Mutating a minibinder against a DNA-deoxyinosine glycosylase

The target, a DNA-deoxyinosine glycosylase from Gammaproteobacteria (possibly one domain of it): MPGFPPLLGENADVLILGSMPSQRSLASRQYYAHPQNSFWWLMSKLCDFDSTLDYRNRAKRLTAAGYAVWDVLYDCERPGSLDSAIHRDGQTPNAFAALLAEHPEIRLLAFNGAAAEKLFHRHCGELIKRLELSSVRLPSSSPAMAILSKTQKLEQWRKLLT

The starting design, an 83-residue minibinder: SKEEKEFRKKLVEKLVKGLKKLATKIIKKIIEDPEKKEAAKKLLKIVIKVLKLLKKIYEKLDLDRSFANDIEDFIDEAEERLN

Here is the predicted structure of the unmutated complex.
């Protein structure tokens, strides 16, 4: 699949989705790379690992705990490629039908923020019904969503454990 | 022009950042001051309406939707405080 590939282990149960990859994440090839993004801190508490581990080790702990990561919208390393993807507003969803067919063990979609949820339903809403998936919306881990502290976000993100 | 669009984009970004700070202060009053809670909720509704308008304007000015998505996430959380 073109674009930023999902972070995925062998037996993912939950797919966590942001709206689109950030420029920093694309440049580093690391999900949620911004130091102020609370994603890795939140997951470190849910999966019981040290958030100061390097990315490779954080990703291993995350996927071993049954979590996969992707984004709703594709972002191409070659900007001109998006024009061939038939989108007038510059939005191309990732190929979720193919991913979910390859990984039927994924039964829960966890939206990292309201924008991700709305975008997924706009582009891929029929997949949730067809595949009978569950979903949950979580408060965004982005530092731009500062109404909640990290601890308050964690209280909500604990929904992933139920 | 491209310069005019970039100027308007940065102006909207500055307005949004200020309104997000204002909304956060209002939310603190909703939580912390029962006597002013209902008045604060009314003001929060107004700030949210303006944020929604600025989000729509921003979406027309910029193909990169990351800032608009941040506004959407903020609005969703702020609306929880009106319940």
């Amino acid at each position: 699949m073109p674009g930023f590939p999902p972070l995925l282990g062998e037996n993912a149960d939950v797919l966590i989705l942001g709206s689109m990859p950030s420029q920093r994440s694309l440049a580093s090839r690391q999900y949620y790379a911004h130091p102020q993004n609370s994603f890795w801190w939140l997951m470190s508490k849910l999966c019981d690992f040290d958030s100061t581990l390097d990315y490779r080790n954080r990703a291993k702990r995350l996927t071993a705990a049954g979590y996969a990561v992707w984004d709703v919208l594709y972002d191409c390393e070659r900007p001109g490629s998006l024009d061939s993807a038939i989108h007038r507003d510059g939005q191309t969803p990732n190929a979720f039908a193919a991913l979910l067919a390859e990984h039927p063990e994924i039964r829960l979609l966890a939206f990292n923020g309201a924008a991700a949820e709305k975008l997924f339903h706009r582009h891929c809403g029929e997949l949730i019904k067809r595949l009978e998936l569950s979903s949950v919306r979580l408060p965004s881990s982005s530092p731009a969503m500062a109404i909640l502290s990290k601890t308050q976000k964690l209280e909500q993100w604990r929904k992933l454990l139920t | 022009s491209k310069e005019e669009k970039e100027f308007r984009k940065k102006l909207v970004e500055k307005l949004v950042k200020g309104l997000k700070k204002l909304a956060t202060k209002i939310i603190k009053k909703i939580i912390e001051d029962p006597e002013k809670k209902e008045a604060a909720k009314k003001l929060l509704k107004i700030v949210i309406k303006v944020l929604k308008l600025l989000k729509k304007i921003y979406e027309k000015l910029d193909l990169d939707r990351s800032f608009a998505n941040d506004i959407e996430d903020f609005i969703d959380e702020a609306e929880e405080r009106l319940n």

The site is mostly loops. One stretch of the target, from Pro139 to Leu148, offers the nonpolar side chains of Ala144, Met145, Ala146, Ile147 and Leu148. Also in the site are Gly113, a helix bearing Ala114, Ala115 and Lys118, a strand bearing Arg137, and the loop residues Ser19, Met20 and Gln91.

The starting binder docks mainly through helix 3. Its Asn69 hydrogen-bonds to target Ser19, and its Asp73 to target Ser140 and the backbone of Ala114 and Ala115. Binder Glu72 and Asp76 form salt bridges with target Lys118 and Arg137, respectively, while binder Asp70, Phe74 and Glu77 rest against the nonpolar stretch. From helix 1, Lys20 hydrogen-bonds to the backbone of target Ala144, and Ile27 meets target Ile147.

All structures and binding effects here are computed, and none is measured. Each variant mutates the running best, which begins as the starting design.

Problem 1. Going by predicted binding, is Glu80 to Lys a mutation I would regret ordering? Solution. No, predicted binding improves, and this variant becomes the running best. Position 80, in helix 3, has no steady contact with the target as either residue, and the hydrogen bond from binder Lys20 to target Ala144 drops out of this model. The contacts do not explain the gain. One possibility is that lysine eases repulsion among the many acidic side chains of helix 3.

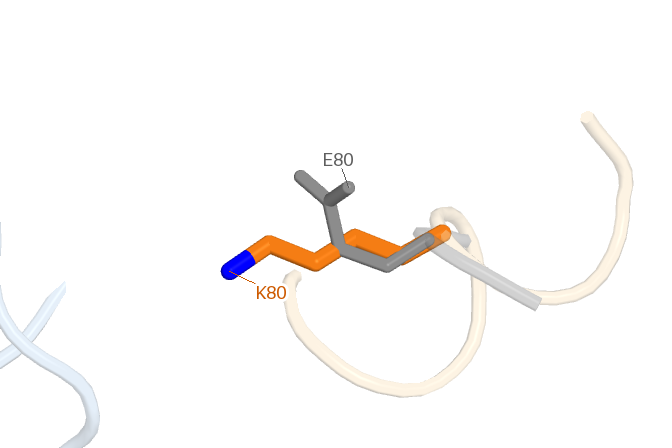
Glu80 to Lys, with the old side chain in gray and the new in orange; target residues, blue in these close-ups, are too distant to appear here. Only one of the repeated predictions is pictured each time, with dashes for its possible hydrogen bonds; the description keeps to bonds found in a majority of the models.

Problem 2. In the computational model, does Asp62 to Gly tighten or loosen the complex? Solution. Neither; the modelled complex is about as tight as before, so Asp62 stays. This binder loop position makes no lasting contact with the target, with or without its side chain. Nearby, binder Arg65 settles against target Met20, to no evident benefit.

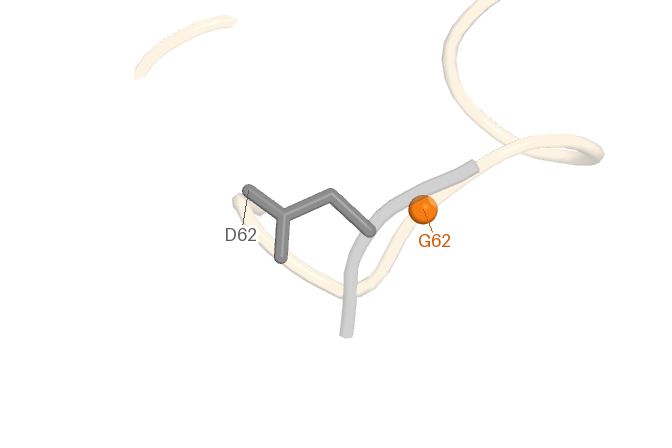
Asp62 to Gly, with no target residue near enough to draw.

Problem 3. Claim: the Thr24 to Ile variant is a better predicted binder than the running best. Agree or disagree? Solution. Agree, it is predicted to bind better, and Ile24 is carried forward. Threonine at this helix 1 position has no steady partner, whereas isoleucine lies against target Ala146. Trading a hydroxyl for more hydrocarbon probably lets the binder cover more of the target's nonpolar loop.

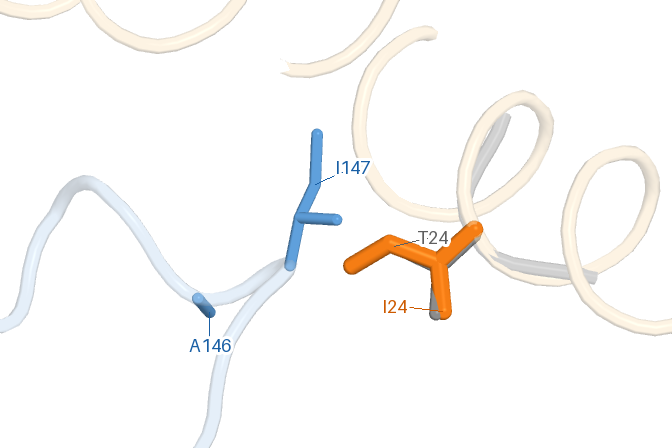
Thr24 to Ile, beside target Ala146 and Ile147.

Problem 4. Is Phe74 to Trp predicted to be harmful or helpful to the complex? Solution. Very harmful in the model, so Phe74 stays. Both rings lean on target Ile147 from helix 3, but with tryptophan present, binder Ile27 loses its own contact with that residue. The larger indole probably crowds a space that phenylalanine and Ile27 can share.

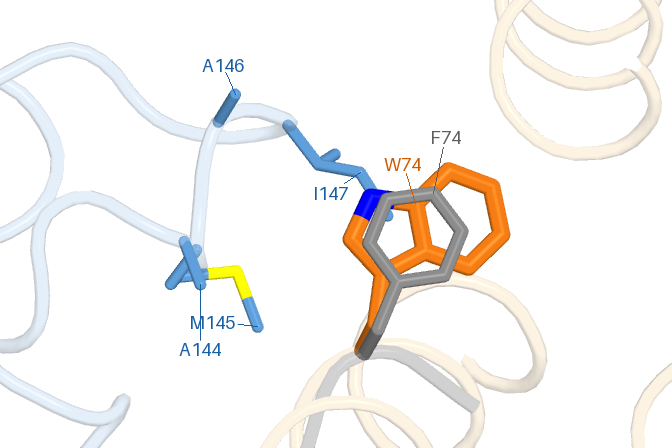
Phe74 to Trp, with target Ala144, Met145, Ala146 and Ile147.

Problem 5. Do Lys17 to Glu and Arg81 to Gln together give better predicted affinity than the running best has? Solution. Yes, predicted affinity is better, and both mutations join the running best. Position 17, in helix 1, has no stable target contact before or after. In helix 3, Arg81 grazes target Ile147 and Leu148, and glutamine grazes only Ile147. Meanwhile binder Lys80 comes near the like charge of target Arg137, and binder Asp73 loses its hydrogen bond to target Ser140. These shifts do not account for the gain. Both mutations make the binder less positive, which may matter, but neither can be credited alone.

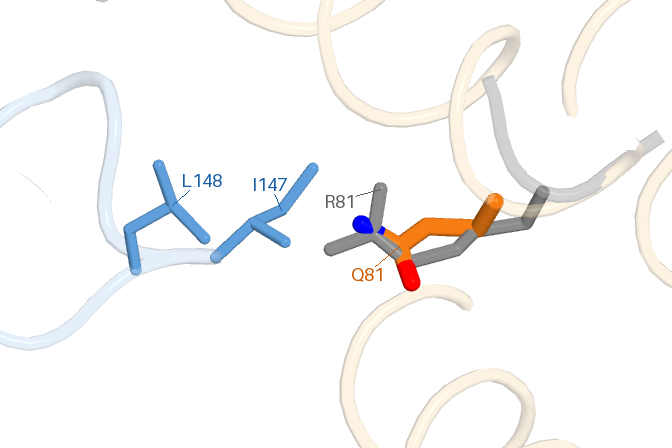
Arg81 to Gln, near target Ile147 and Leu148.

Problem 6. How does Ala78 to Trp alter predicted recognition of the target? Solution. Predicted recognition worsens sharply, and the mutation is dropped. Ala78, in helix 3, only brushes target Ile147. The tryptophan variant cannot be placed reliably on the target, so its contacts are unknown. A plausible reading is that the bulky ring has no room here, either against the target or within the binder's own fold.

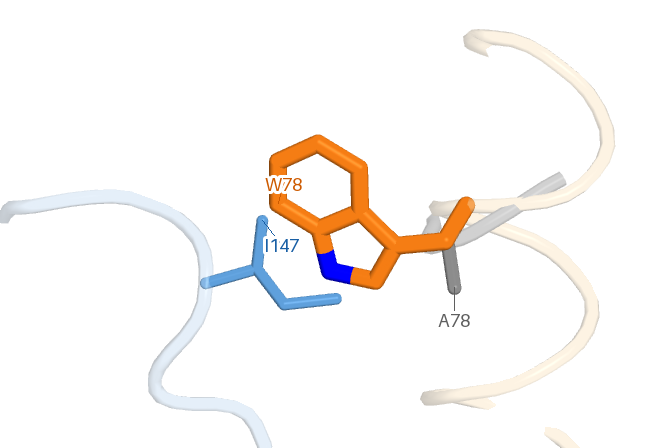
Ala78 to Trp near target Ile147, with the variant laid onto the earlier design's pose.

Problem 7. On the predictions, would I regret ordering Ser66 to Asn together with Glu77 to Met? Solution. Probably; predicted binding gets much worse, and neither helix 3 mutation is kept. Ser66 skims target Met20, while asparagine presses against it and hydrogen-bonds to the backbone of target Pro21. Met77 retains the glutamate's contacts with target Met145, Ile147 and Leu148 and adds Pro139. Binder Arg65 also meets target Met20, and binder Glu72 shifts from target Ala114 to Lys118. The added contacts leave the loss unexplained, and either mutation, or both, could be responsible.

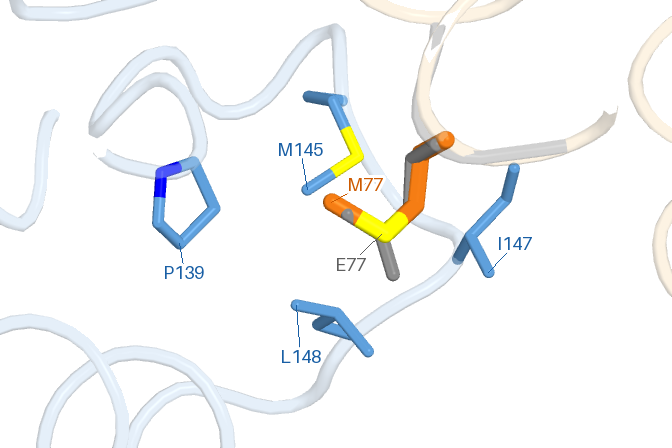
Glu77 to Met, among target Pro139, Met145, Ile147 and Leu148.

Problem 8. Does Leu63 to Phe tighten or loosen the modelled complex? Solution. Neither; predicted binding is essentially unchanged, and Leu63 stays. Neither side chain holds a contact with the target from this binder loop, so the aromatic ring apparently finds no extra surface to bury.

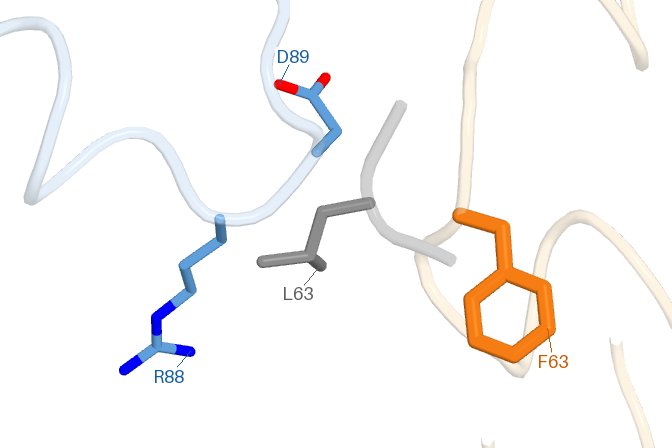
Leu63 to Phe, with target Arg88 and Asp89.

Problem 9. Claim: the variant combining Ile31 to Lys with Leu63 to Phe is predicted to bind better than the running best. Agree or disagree? Solution. Disagree; it is about equal in the model and is set aside. Neither original residue has a steady target contact. Lys31, in helix 1, just reaches target Gln152, and Phe63 just reaches target Cys76. Such glancing contacts probably bury too little to matter.

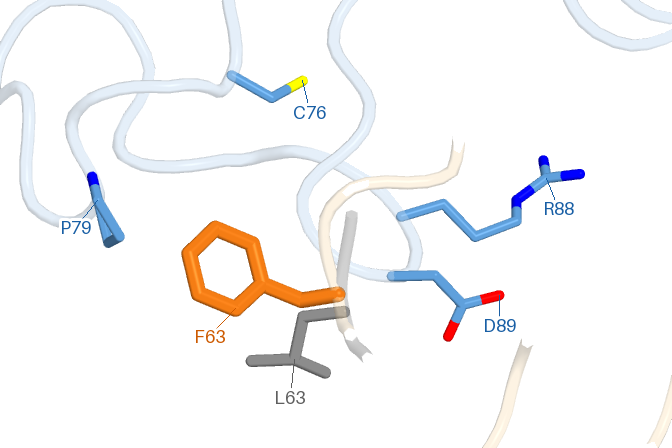
Leu63 to Phe, with target Cys76, Pro79, Arg88 and Asp89.

Problem 10. Is Ile31 to Lys on its own harmful or helpful to the modelled complex? Solution. Neither; it is predicted to be roughly neutral, and Ile31 stays. Lysine again brushes target Gln152, which isoleucine does not engage. Since each mutation of the previous pair is also neutral alone, that result is unlikely to conceal a gain cancelled by a loss.

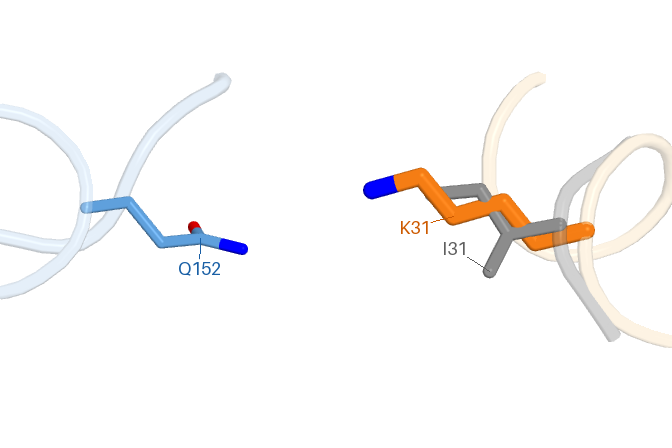
Ile31 to Lys, near target Gln152.

Problem 11. Does Val12 to Ile give better predicted affinity than the running best has? Solution. No, predicted affinity is about equal, so Val12 stays. This helix 1 position lies away from the target, and the extra carbon adds no contact. Binder Arg65 comes to rest on target Met20, as in variant 2, again without a gain.

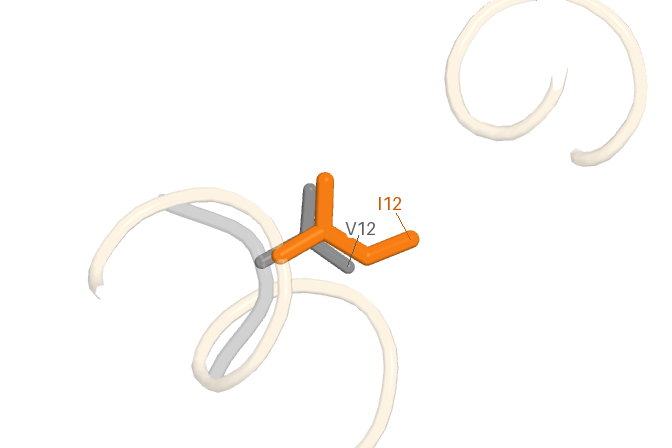
Val12 to Ile, with no target residue within drawing range.

Problem 12. How does Asp62 to Gly, made now on the current running best, alter predicted recognition? Solution. Predicted recognition is much the same, and the mutation is again left out. Neither aspartate nor glycine engages the target. This time binder Arg65 leans on target Gln91, which suggests a mobile side chain whose choice of partner matters little.

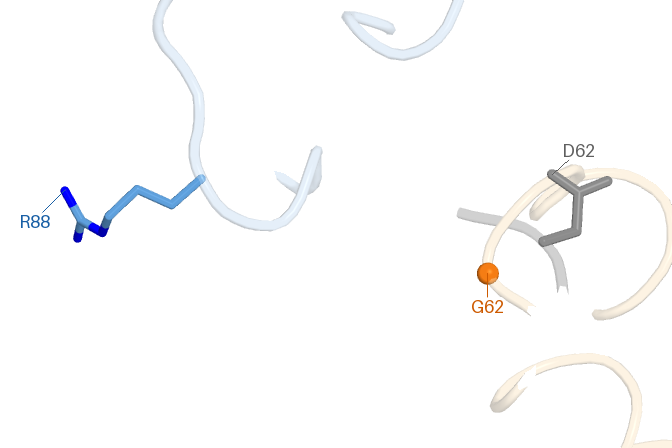
Asp62 to Gly, with target Arg88.

Problem 13. As far as predicted binding goes, would I regret ordering Leu63 to Phe with Arg65 to Pro? Solution. Not really; predicted binding is about the same, and the running best stands. Position 63 makes no steady target contact as either residue. Arg65 lightly touches target Met20 and Gln91, whereas proline sits against Met20. Proline often disrupts helices, but it is probably tolerated here because it falls at the start of helix 3, where a backbone NH is not needed for helical hydrogen bonding.

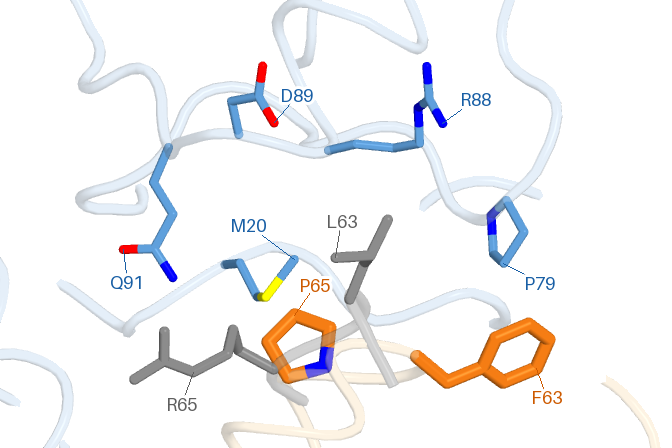
Arg65 to Pro and Leu63 to Phe, with target Met20, Pro79, Arg88, Asp89 and Gln91.

Problem 14. In the model, does Glu72 to Gly tighten or loosen the complex? Solution. The modelled complex loosens greatly, so Glu72 stays. In the running best, this helix 3 glutamate lies across target Ala114 and Ala115. The glycine variant yields no dependable binding pose. Glycine removes the side chain that covers those alanines and also tends to destabilise a helix, and either effect could contribute.

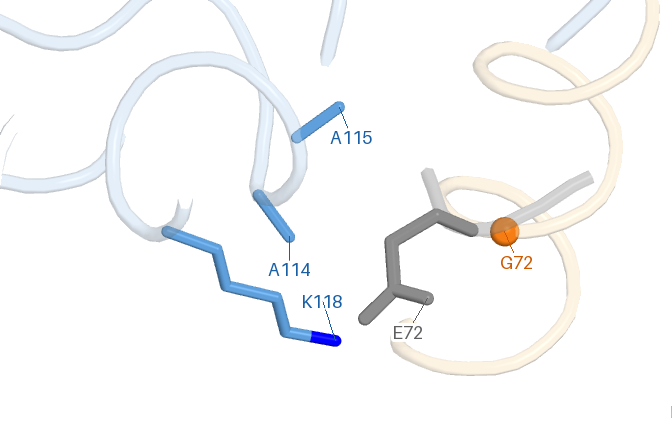
Glu72 to Gly, beside target Ala114, Ala115 and Lys118.

Problem 15. Claim: the Asp73 to Glu variant is a better predicted binder than the running best. Agree or disagree? Solution. Disagree; it is predicted to bind far worse and is dropped. Asp73 nestles against target Gly113 and Ser140 and hydrogen-bonds to the backbone of Ala114 and Ala115. Exposed backbone NH groups at the start of a helix, as here, are natural partners for a carboxylate. Glutamate keeps these interactions and also presses on Ala114, but binder Glu72 loses contact with both alanines. The extra methylene probably pushes helix 3 out of its close fit.

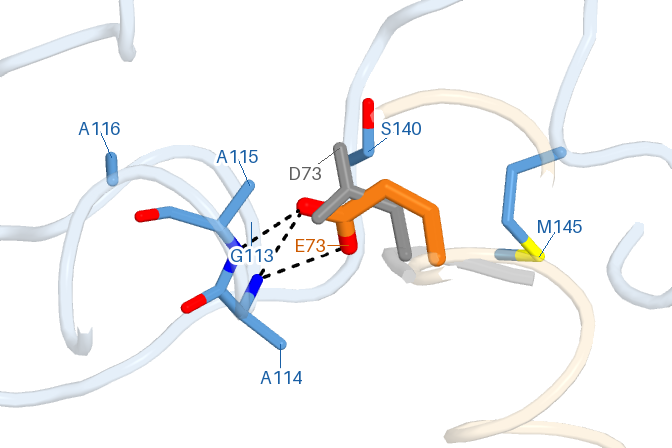
Asp73 to Glu, with target Gly113, Ala114, Ala115, Ala116, Ser140 and Met145.

Problem 16. Is Glu72 to Asn together with Asp73 to Glu predicted to be harmful or helpful? Solution. Very harmful in the model, and neither mutation is kept. The original pair covers target Ala114 and Ala115, with Asp73 bonded to their backbone, but the variant's placement is too uncertain to assign new contacts. Glu73 alone already brings a large predicted loss. The shorter, neutral Asn72 does not rescue it, though its own effect cannot be separated out.

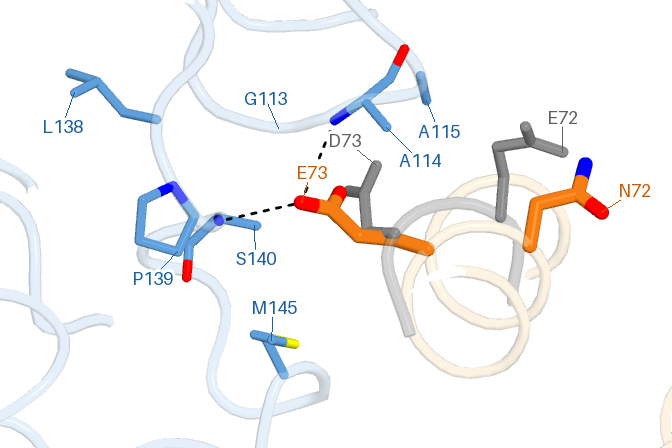
Glu72 to Asn and Asp73 to Glu, with target Gly113, Ala114, Ala115, Ser140 and Met145 among the residues drawn.

Problem 17. Does Arg65 to Pro alone give better predicted affinity than the running best has? Solution. No, predicted affinity is about equal, and Arg65 stays. As in variant 13, the proline ring rests on target Met20 in place of arginine's faint contacts with Met20 and Gln91. This edge of the site seems to accept very different side chains.

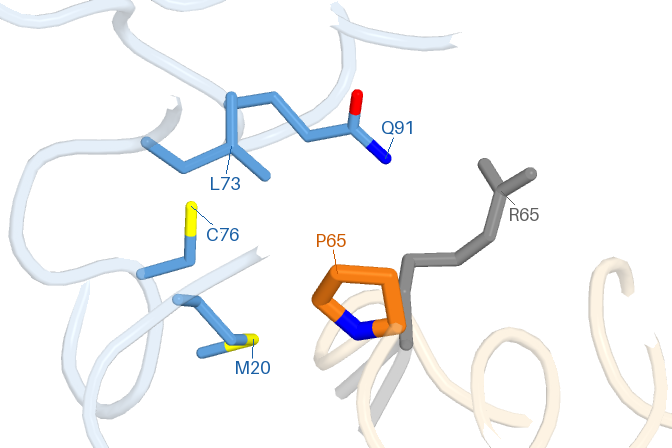
Arg65 to Pro, with target Met20, Leu73, Cys76 and Gln91.

The best design overall is variant 5, which carries Lys17 to Glu, Thr24 to Ile, Glu80 to Lys and Arg81 to Gln. It is predicted to bind far better than the starting design, and its interface is modelled with confidence.

Its sequence: SKEEKEFRKKLVEKLVEGLKKLAIKIIKKIIEDPEKKEAAKKLLKIVIKVLKLLKKIYEKLDLDRSFANDIEDFIDEAEKQLN

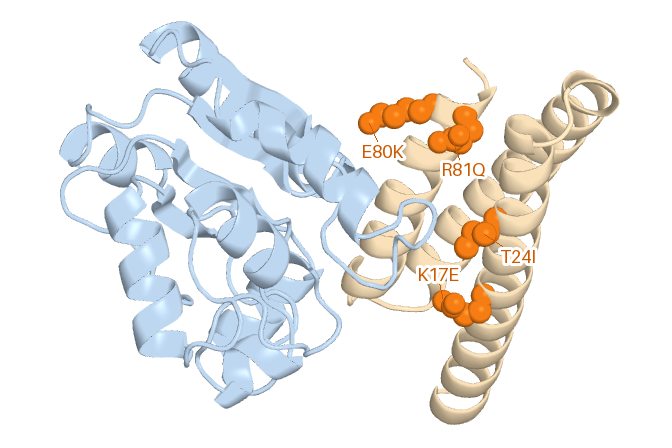
The whole final complex, with the target in pale blue, the binder in pale orange and the side chains that differ from the start as orange spheres.

What, then, does this target want from a binder? The predictions favor a helix held closely against target Gly113, Ala114 and Ala115, with the short carboxylate of Asp73 bonded to the target backbone and the long side chain of Glu72 covering the alanines. On either side, binder Asn69 hydrogen-bonds to target Ser19 and binder Asp76 pairs with target Arg137, although neither was varied.

They also favor moderately sized nonpolar side chains around target Ala146 and Ile147, supplied by binder Ile24, Ile27 and Phe74, with a small alanine at 78. Binder Glu77 lies along target Met145, Ile147 and Leu148, binder Asp70 rests on target Ala144, and binder Lys20 bonds to that alanine's backbone in the final model. Lys80 and the pairing of Glu17 with Gln81 are favored for reasons the contacts do not reveal, and Lys80 remains close to the like charge of target Arg137.

The predictions argue against tryptophan at binder position 74 or 78, glycine at 72, glutamate at 73, and Asn66 combined with Met77. The mutations tried at 12, 31, 62, 63 and 65 make little computed difference. Against this target, the models favor side chains sized to fit the centre of the site, and an added contact is no assurance of better predicted binding.